The target is a glyoxalase/fosfomycin resistance/dioxygenase domain-containing protein from Candidatus Pelagibacterales.

Target sequence: MKGFVMIGTNDLESSAKFYDKLLDIIGLKAIYSDNKRIGYAHRDEDDVEFYVTKPANGDVATCGNGTQVSFSTDSREKVNNFHKVGMDIGGKNEGLPGIRPSGGDVYYAYVRDLDGNKICAYTNSEI

Starting nanobody, numbered sequentially along the chain: QVQLVESGGGLVQAGGSLRLSCAASGFTDSLGLLHWYRQAPGKEREWVAAIYWDFDVTHYADSVKGRFTISRDNAKNTVYLQMNSLKPEDTAVYYCNVGELLRPTSVQIYWGQGTQVTVSA

Backbone model:
């Protein structure tokens, strides 16, 4: 991704437990933290691609209807593990691993995080 | 500038224990998130464990889970790695690191000089 995405949380510690485990499945690791946010990058990278944050205005974090953050992966096994781990650590199912009728051979899984944000892992790989 | 100094390494027989320390200085607020890594001769650097400065979240690589414990003493600005049931494959130079935000997109990673751990059969 050329840039970064920020999503809101109402409990940074709980989100750290969630995303540290979930994003590790797909090769991202927390590389920065302060009292407001945690930044994630691919292993050995210095550029943050994804933040989870307390909202800047101090109000309750909300998820936007129609908003989704999607992460590319290199295998269907990683997509399956992403969904399984997401369920095990307190996420909610938003779409089981699989191909979608309108999506060709792209393989997706969807989870809702602890604040209701929609997170997707996908791969163009057939394996 | 943040400075990190590892200590506590040494030679130990398999099954033994060591406690590593990572002492931090030169930061203005909090360290945020600290990682331990290790690098054996001829191998890539391997992530070992992580701890947050401001809340009680820790993580471990599968290869060390149940044997190593990461902890912190905020009054001493120090993070510890308690290493139990050591195996020869734990032999490596151990490093700690922290990240400091330079820009919204970019983190400066600060590394210590490392401390050698050698586990003999």
């Amino acid at each position: 991704m050329k840039g970064f995405v920020m999503i809101g949380t109402n409990d940074l510690e709980s989100s750290a437990k969630f995303y540290d485990k979930l994003l590790d499945i797909i090769g991202l690791k927390a590389i920065y933290s302060d009292n407001k946010r945690i930044g994630y990058a691919h292993r050995d990278e210095d550029d943050v691609e994804f933040y989870v944050t307390k909202p800047a205005n101090g109000d309750v974090a909300t998820c936007g209807n129609g908003t989704q953050v999607s992460f590319s992966t290199d295998s269907r096994e990683k997509v399956n593990n992403f969904h399984k781990v997401g369920m095990d650590i307190g996420g909610k199912n938003e779409g089981l691993p699989g191909i979608r009728p309108s999506g060709g051979d792209v393989y997706y899984a969807y989870v809702r995080d602890l604040d209701g944000n929609k997170i997707c892992a996908y791969t163009n790989s057939e394996i | 500038q943040v400075q990190l100094v590892e200590s506590g390494g040494g030679l130990v027989q398999a099954g033994g224990s060591l406690r590593l320390s990572c002492a931090a200085s030169g930061f203005t607020d909090s360290l945020g998130l600290l990682h331990w890594y290790r690098q054996a001769p001829g191998k890539e650097r391997e992530w070992v464990a992580a701890i947050y400065w401001d809340f009680d979240v820790t993580h471990y690589a599968d290869s060390v889970k149940g044997r190593f414990t990461i902890s912190r003493d905020n009054a001493k600005n120090t993070v510890y790695l308690q290493m139990n049931s050591l195996k020869p494959e734990d032999t490596a130079v151990y490093y700690c690191n922290v990240g400091e935000l330079l820009r919204p997109t970019s983190v400066q990673i600060y590394w210590g000089q490392g401390t050698q751990v050698t586990v003999s059969a």

All structures and binding outcomes here are computed predictions, and none has been measured.

## Round 1: F55S, D56P

In the binder's CDR2, Phe55 rests on target helix residues Leu12, Glu13 and Ala16, while Asp56 grazes Glu13 and Lys17. The variant ranks far worse than the starting design. Ser55 and Pro56 reach only Glu13. Losing the aromatic cover over the helix is a likely cost, though proline may also strain the loop.

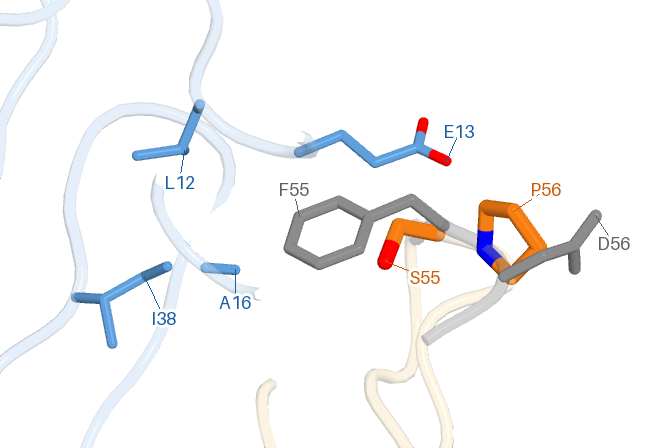
F55S and D56P beside target Leu12, Glu13, Ala16 and Ile38, with old side chains gray, new ones orange and target residues blue. Here and below, any dashes link polar atoms that lie close in one sampled model; the text counts only contacts that most of the models share.

## Round 2: G32M, Y52H

Gly32 in CDR1 brushes target Ser33. Tyr52 in CDR2 sits against target Ala16, Asp20, Ser33 and Ile38, hydrogen-bonding to Asp20. This pair ranks worse than the start.

Met32 meets target Ser33 and Asp34, and His52 bonds to Asp20 and Ser33. However, binder His59 loses its bond to Asp20, and CDR3 gives up some packing on target Phe4 and Tyr32. These losses may outweigh the local gains.

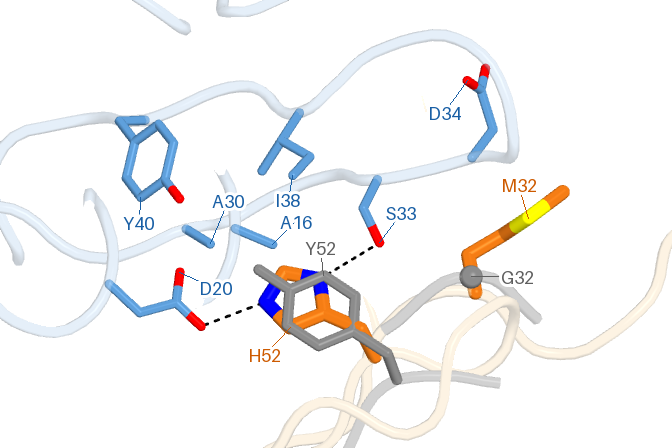
Y52H and G32M near target Ala16, Asp20, Ser33, Asp34 and Ile38.

## Round 3: G32N, Y52W

Gly32, next to target Ser33, now becomes asparagine, and Tyr52, bonded to target Asp20, becomes tryptophan. The result ranks far worse. The binder cannot be placed reliably, so new contacts are unknown. An indole may fit poorly where tyrosine bridges helix and strand.

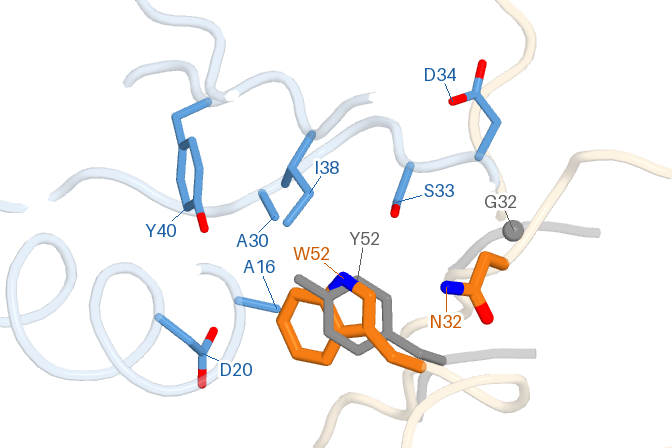
Y52W and G32N with target Ala16, Asp20, Ser33 and Ile38.

## Round 4: G99L, L101H

In CDR3, Gly99 lightly touches target strand residues Ile31 and Tyr32, and Leu101 leans on Tyr32. Together the edits rank far worse, leaving no dependable model of the complex. Leucine may crowd the strand, or histidine may be too polar a substitute at 101.

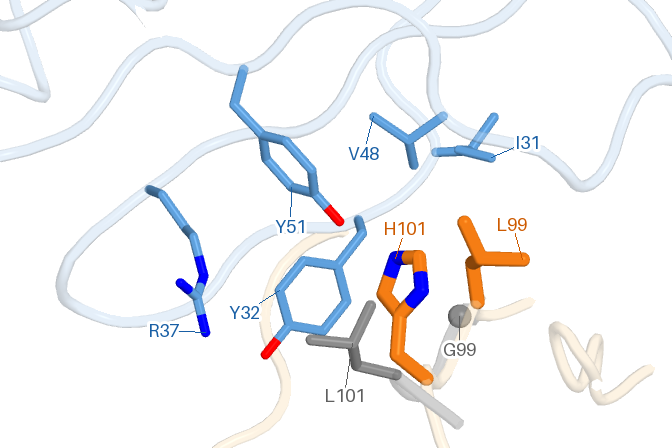
L101H and G99L, overlaid on the earlier design's pose, by target Ile31, Tyr32, Arg37 and Tyr51.

## Round 5: L33F, L101I

Leu33 in CDR1 lies on target Ala30 and Ile31, and Leu101 on neighboring Tyr32. Against the start, this variant ranks far worse. Its binding position is uncertain. Both replacements remain hydrophobic, which suggests that shape matters along this strand.

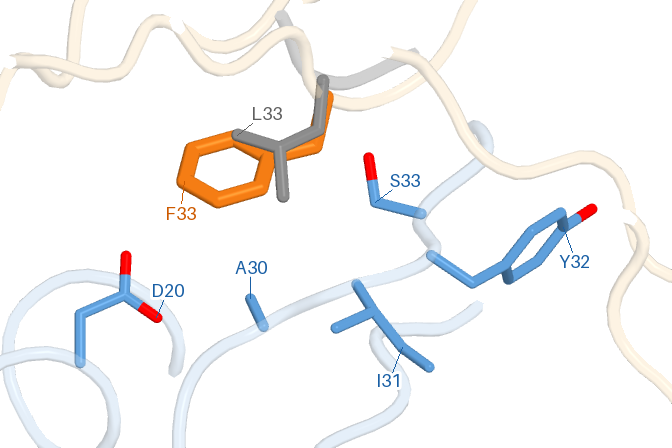
L33F beside target Ala30, Ile31, Tyr32 and Ser33.

## Round 6: P104I, V107L

CDR3's Pro104 contacts target Phe4, and its backbone bonds to Tyr51. Val107 covers target Ile31 and Tyr32 and pairs with the Asp46 backbone. The edited design ranks far worse, and no convincing pose emerges. The loop may need proline's rigidity or valine's compact branching to align its backbone.

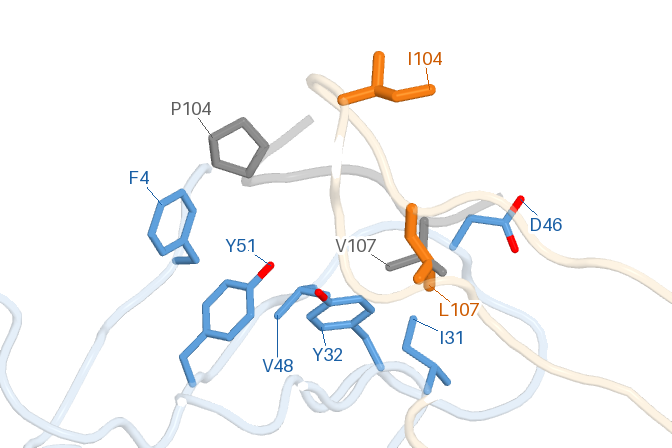
V107L and P104I, overlaid on the earlier design's pose, with target Phe4, Ile31, Tyr32, Asp46 and Tyr51.

## Round 7: W53M, D54Y

In CDR2, Trp53 has no lasting target contact, and Asp54 only skims target loop residues Asp34 and Asn35. The pair ranks better, and both edits carry forward.

Tyr54 lies against those loop residues, binder Leu33 gains contact with target Tyr32, and Met53 stays unengaged. Replacing a carboxylate near Asp34 with a neutral ring plausibly eases repulsion and adds packing, although the edits are not tested separately.

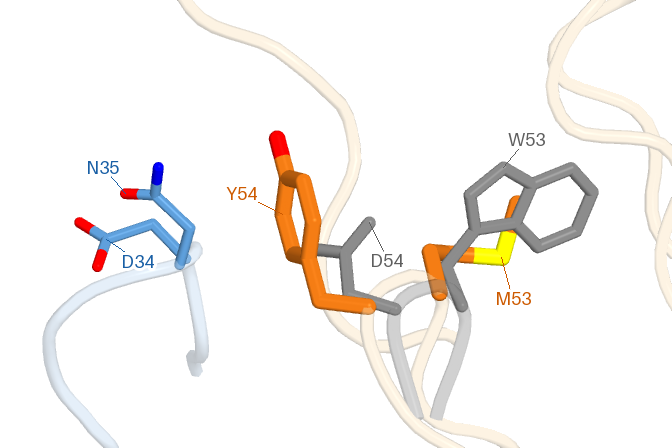
D54Y and W53M with target Asp34 and Asn35.

## Round 8: E100R, T105S

Within CDR3, Glu100 grazes target Tyr32 and Thr105 rests on target Phe4. The variant ranks about the same as the best design so far and is not kept.

Arg100 remains peripheral. Ser105 contacts Phe4 and Val48, with a backbone bond to Val48 also seen in the starting design, while binder Leu33 and Val107 lose their packing on Tyr32. Gains and losses may cancel.

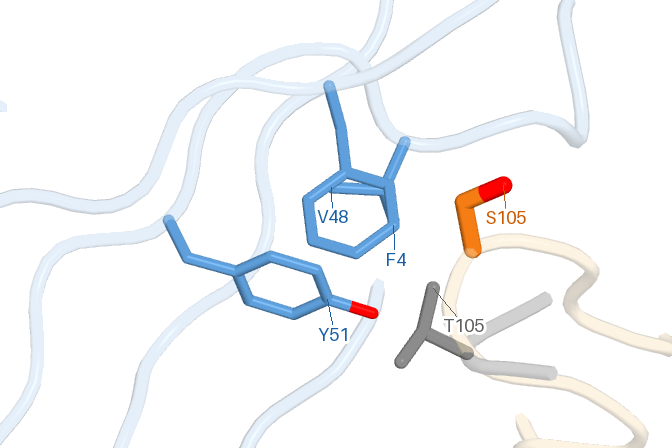
T105S near target Phe4, Val48 and Tyr51.

## Round 9: F55N, G99M

Phe55 covers target Leu12, Glu13 and Ala16, and Gly99 sits just within reach of target Ile31 and Tyr32. Changing both ranks far worse. There is no trustworthy pose to inspect, but lost helix packing and added bulk at 99 would fit rounds 1 and 4.

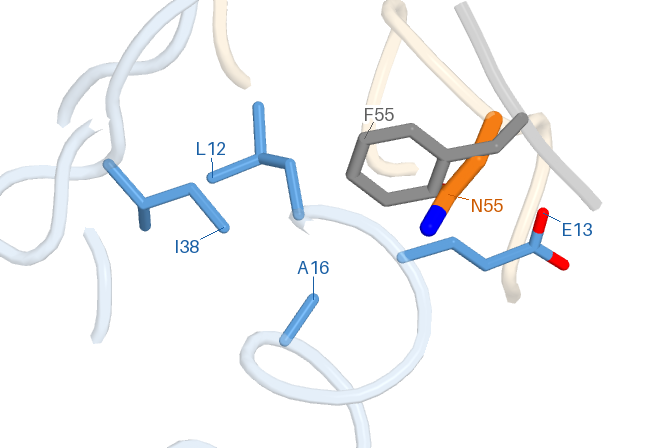
F55N, overlaid on the earlier design's pose, by target Leu12, Glu13, Ala16 and Ile38.

## Round 10: G99W, I109Q

Gly99 borders target Ile31 and Tyr32, while Ile109, also in CDR3, contacts target Ile31 and Asp46. Compared with the round 7 design, this one ranks far worse.

Trp99 packs against Ile31 and Asp46, and Gln109 bonds to Asp46, but binder Val107 loses its hold on Ile31 and Tyr32. The large ring may displace existing packing.

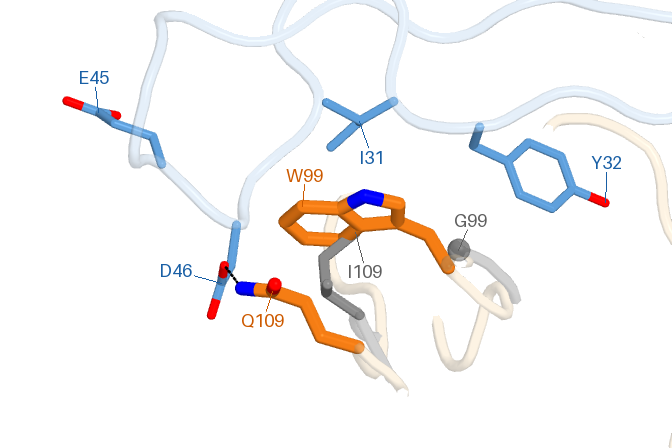
G99W and I109Q with target Ile31, Tyr32, Glu45 and Asp46.

## Round 11: R103G, T105N, Q108R

Of these CDR3 residues, only Thr105 steadily touches the target, at Phe4. The trio ranks better and joins the best design so far.

Asn105 packs against target Phe4 and Val48 and bonds to the Val48 backbone through both its own backbone and its side chain. Gly103 and Arg108 make no steady contact, and binder Val107 slips off target Tyr32. The amide's bond is a plausible benefit, but altered loop flexibility or charge placement could contribute.

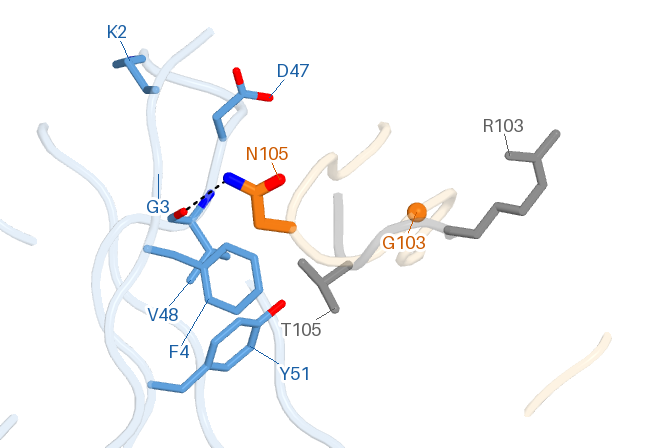
T105N and R103G near target Phe4, Asp47, Val48 and Tyr51.

## Round 12: V57A, I109F

Val57 in CDR2 leans on target Lys17, and Ile109 now only brushes target Ile31 and Asp46. With both edits the design ranks better, so they are kept.

Phe109 settles onto Ile31 and Asp46. Ala57 retains Lys17, which gains a bond to the backbone of binder Asp56. Binder His59 shifts its bond from the side chain of target Asp20 to its backbone and reaches Lys21. Alanine may let CDR2 approach the helix while phenylalanine fills spare room, though their separate shares are unknown.

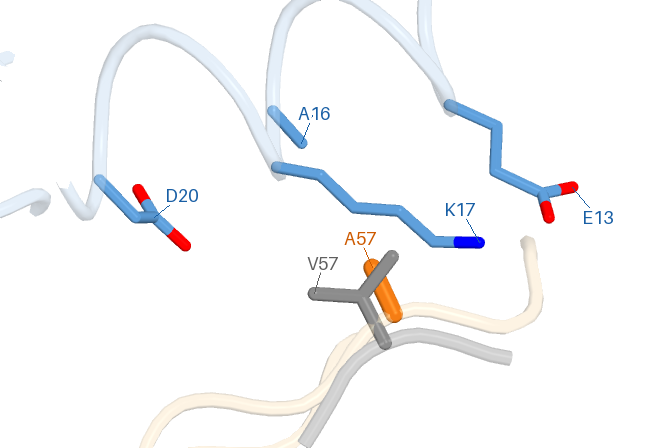
V57A beside target Glu13, Ala16, Lys17 and Asp20.

## Round 13: Y52L, D56E, H59Y

All these CDR2 residues hydrogen-bond to the target helix: Tyr52 to Asp20, the Asp56 backbone to Lys17, and His59 to Asp24 and the Asp20 backbone. The combination ranks far worse than the round 12 design.

Leu52 makes only glancing contacts, Glu56 disengages, and Tyr59 lies on Lys17 and Asp20 without bonding. Dismantling this polar network is the likely cause.

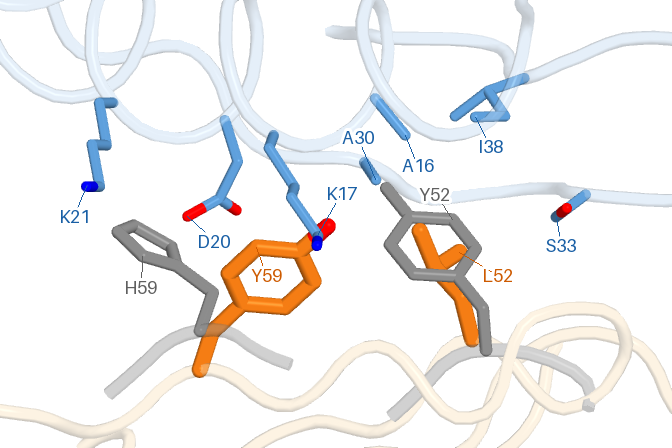
Y52L and H59Y with target Ala16, Lys17, Asp20, Lys21 and Ile38.

## Round 14: S30T, G32A, G99R

Ser30 in CDR1 has no steady partner, Gly32 skims target Ser33, and Gly99 skims target Ile31 and Tyr32. This set ranks far worse.

Thr30 grazes the target, Ala32 gains packing and a backbone bond with Ser33, and Arg99 meets Ile31. Yet binder His35 loses its bond to target Ala30, framework Trp47 leaves target Lys29, and Tyr54 leaves target Asp34. Bulk at 99 may again be unseating the binder.

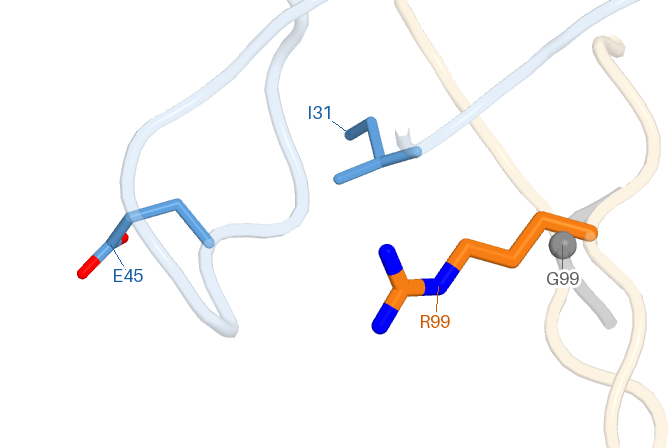
G99R with target Ile31 and Glu45.

## Round 15: L101F, V107Q

Leu101 rests on target Tyr32, while Val107 contacts target Ile31 and the Asp46 backbone. The variant ranks far worse than the best design so far.

Phe101 spreads over target Tyr32, Arg37 and Tyr51. Gln107 turns to Tyr32 and bonds to Tyr51, abandoning Ile31 and Asp46. The new contacts apparently cannot replace that anchor.

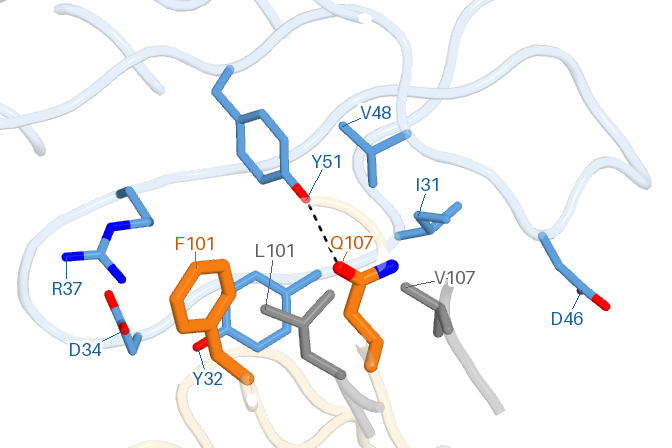
V107Q and L101F among target Ile31, Tyr32, Arg37, Asp46 and Tyr51.

## The final design

The round 12 design is the overall best, carrying W53M, D54Y, V57A, R103G, T105N, Q108R and I109F. It ranks far better than the start, and its interface is predicted with confidence.

Final sequence: QVQLVESGGGLVQAGGSLRLSCAASGFTDSLGLLHWYRQAPGKEREWVAAIYMYFDATHYADSVKGRFTISRDNAKNTVYLQMNSLKPEDTAVYYCNVGELLGPNSVRFYWGQGTQVTVSA

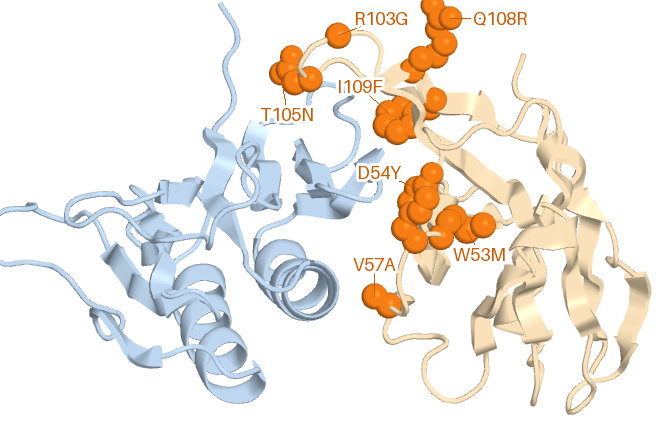
The final complex, with the target pale blue, the binder pale orange and side chains that differ from the start as orange spheres.

## What this target wants

Along the target helix, the predictions favor aromatic packing backed by hydrogen bonds: binder Phe55 over Leu12 and Ala16, Tyr52 bonded to Asp20, His59 reaching Asp20 and Asp24, and a small Ala57 beside Lys17. Binder Tyr54 suits the target loop at Asp34 and Asn35.

Around target Ile31 and Tyr32, they favor closely fitted hydrophobic side chains at binder Leu33, Leu101, Val107 and Phe109, with His35 and Trp47 holding target Ala30 and Lys29. Binder Pro104 and Asn105 cover target Phe4, and the CDR3 backbone bonds to target Asp46, Val48 and Tyr51, supported by the Asn105 amide.

The predictions argue against bulk at Gly99, small polar residues at 55, and replacing Tyr52, Leu101 or Val107, although each was tested only alongside other edits. The favored designs preserve these central residues and add contacts around them.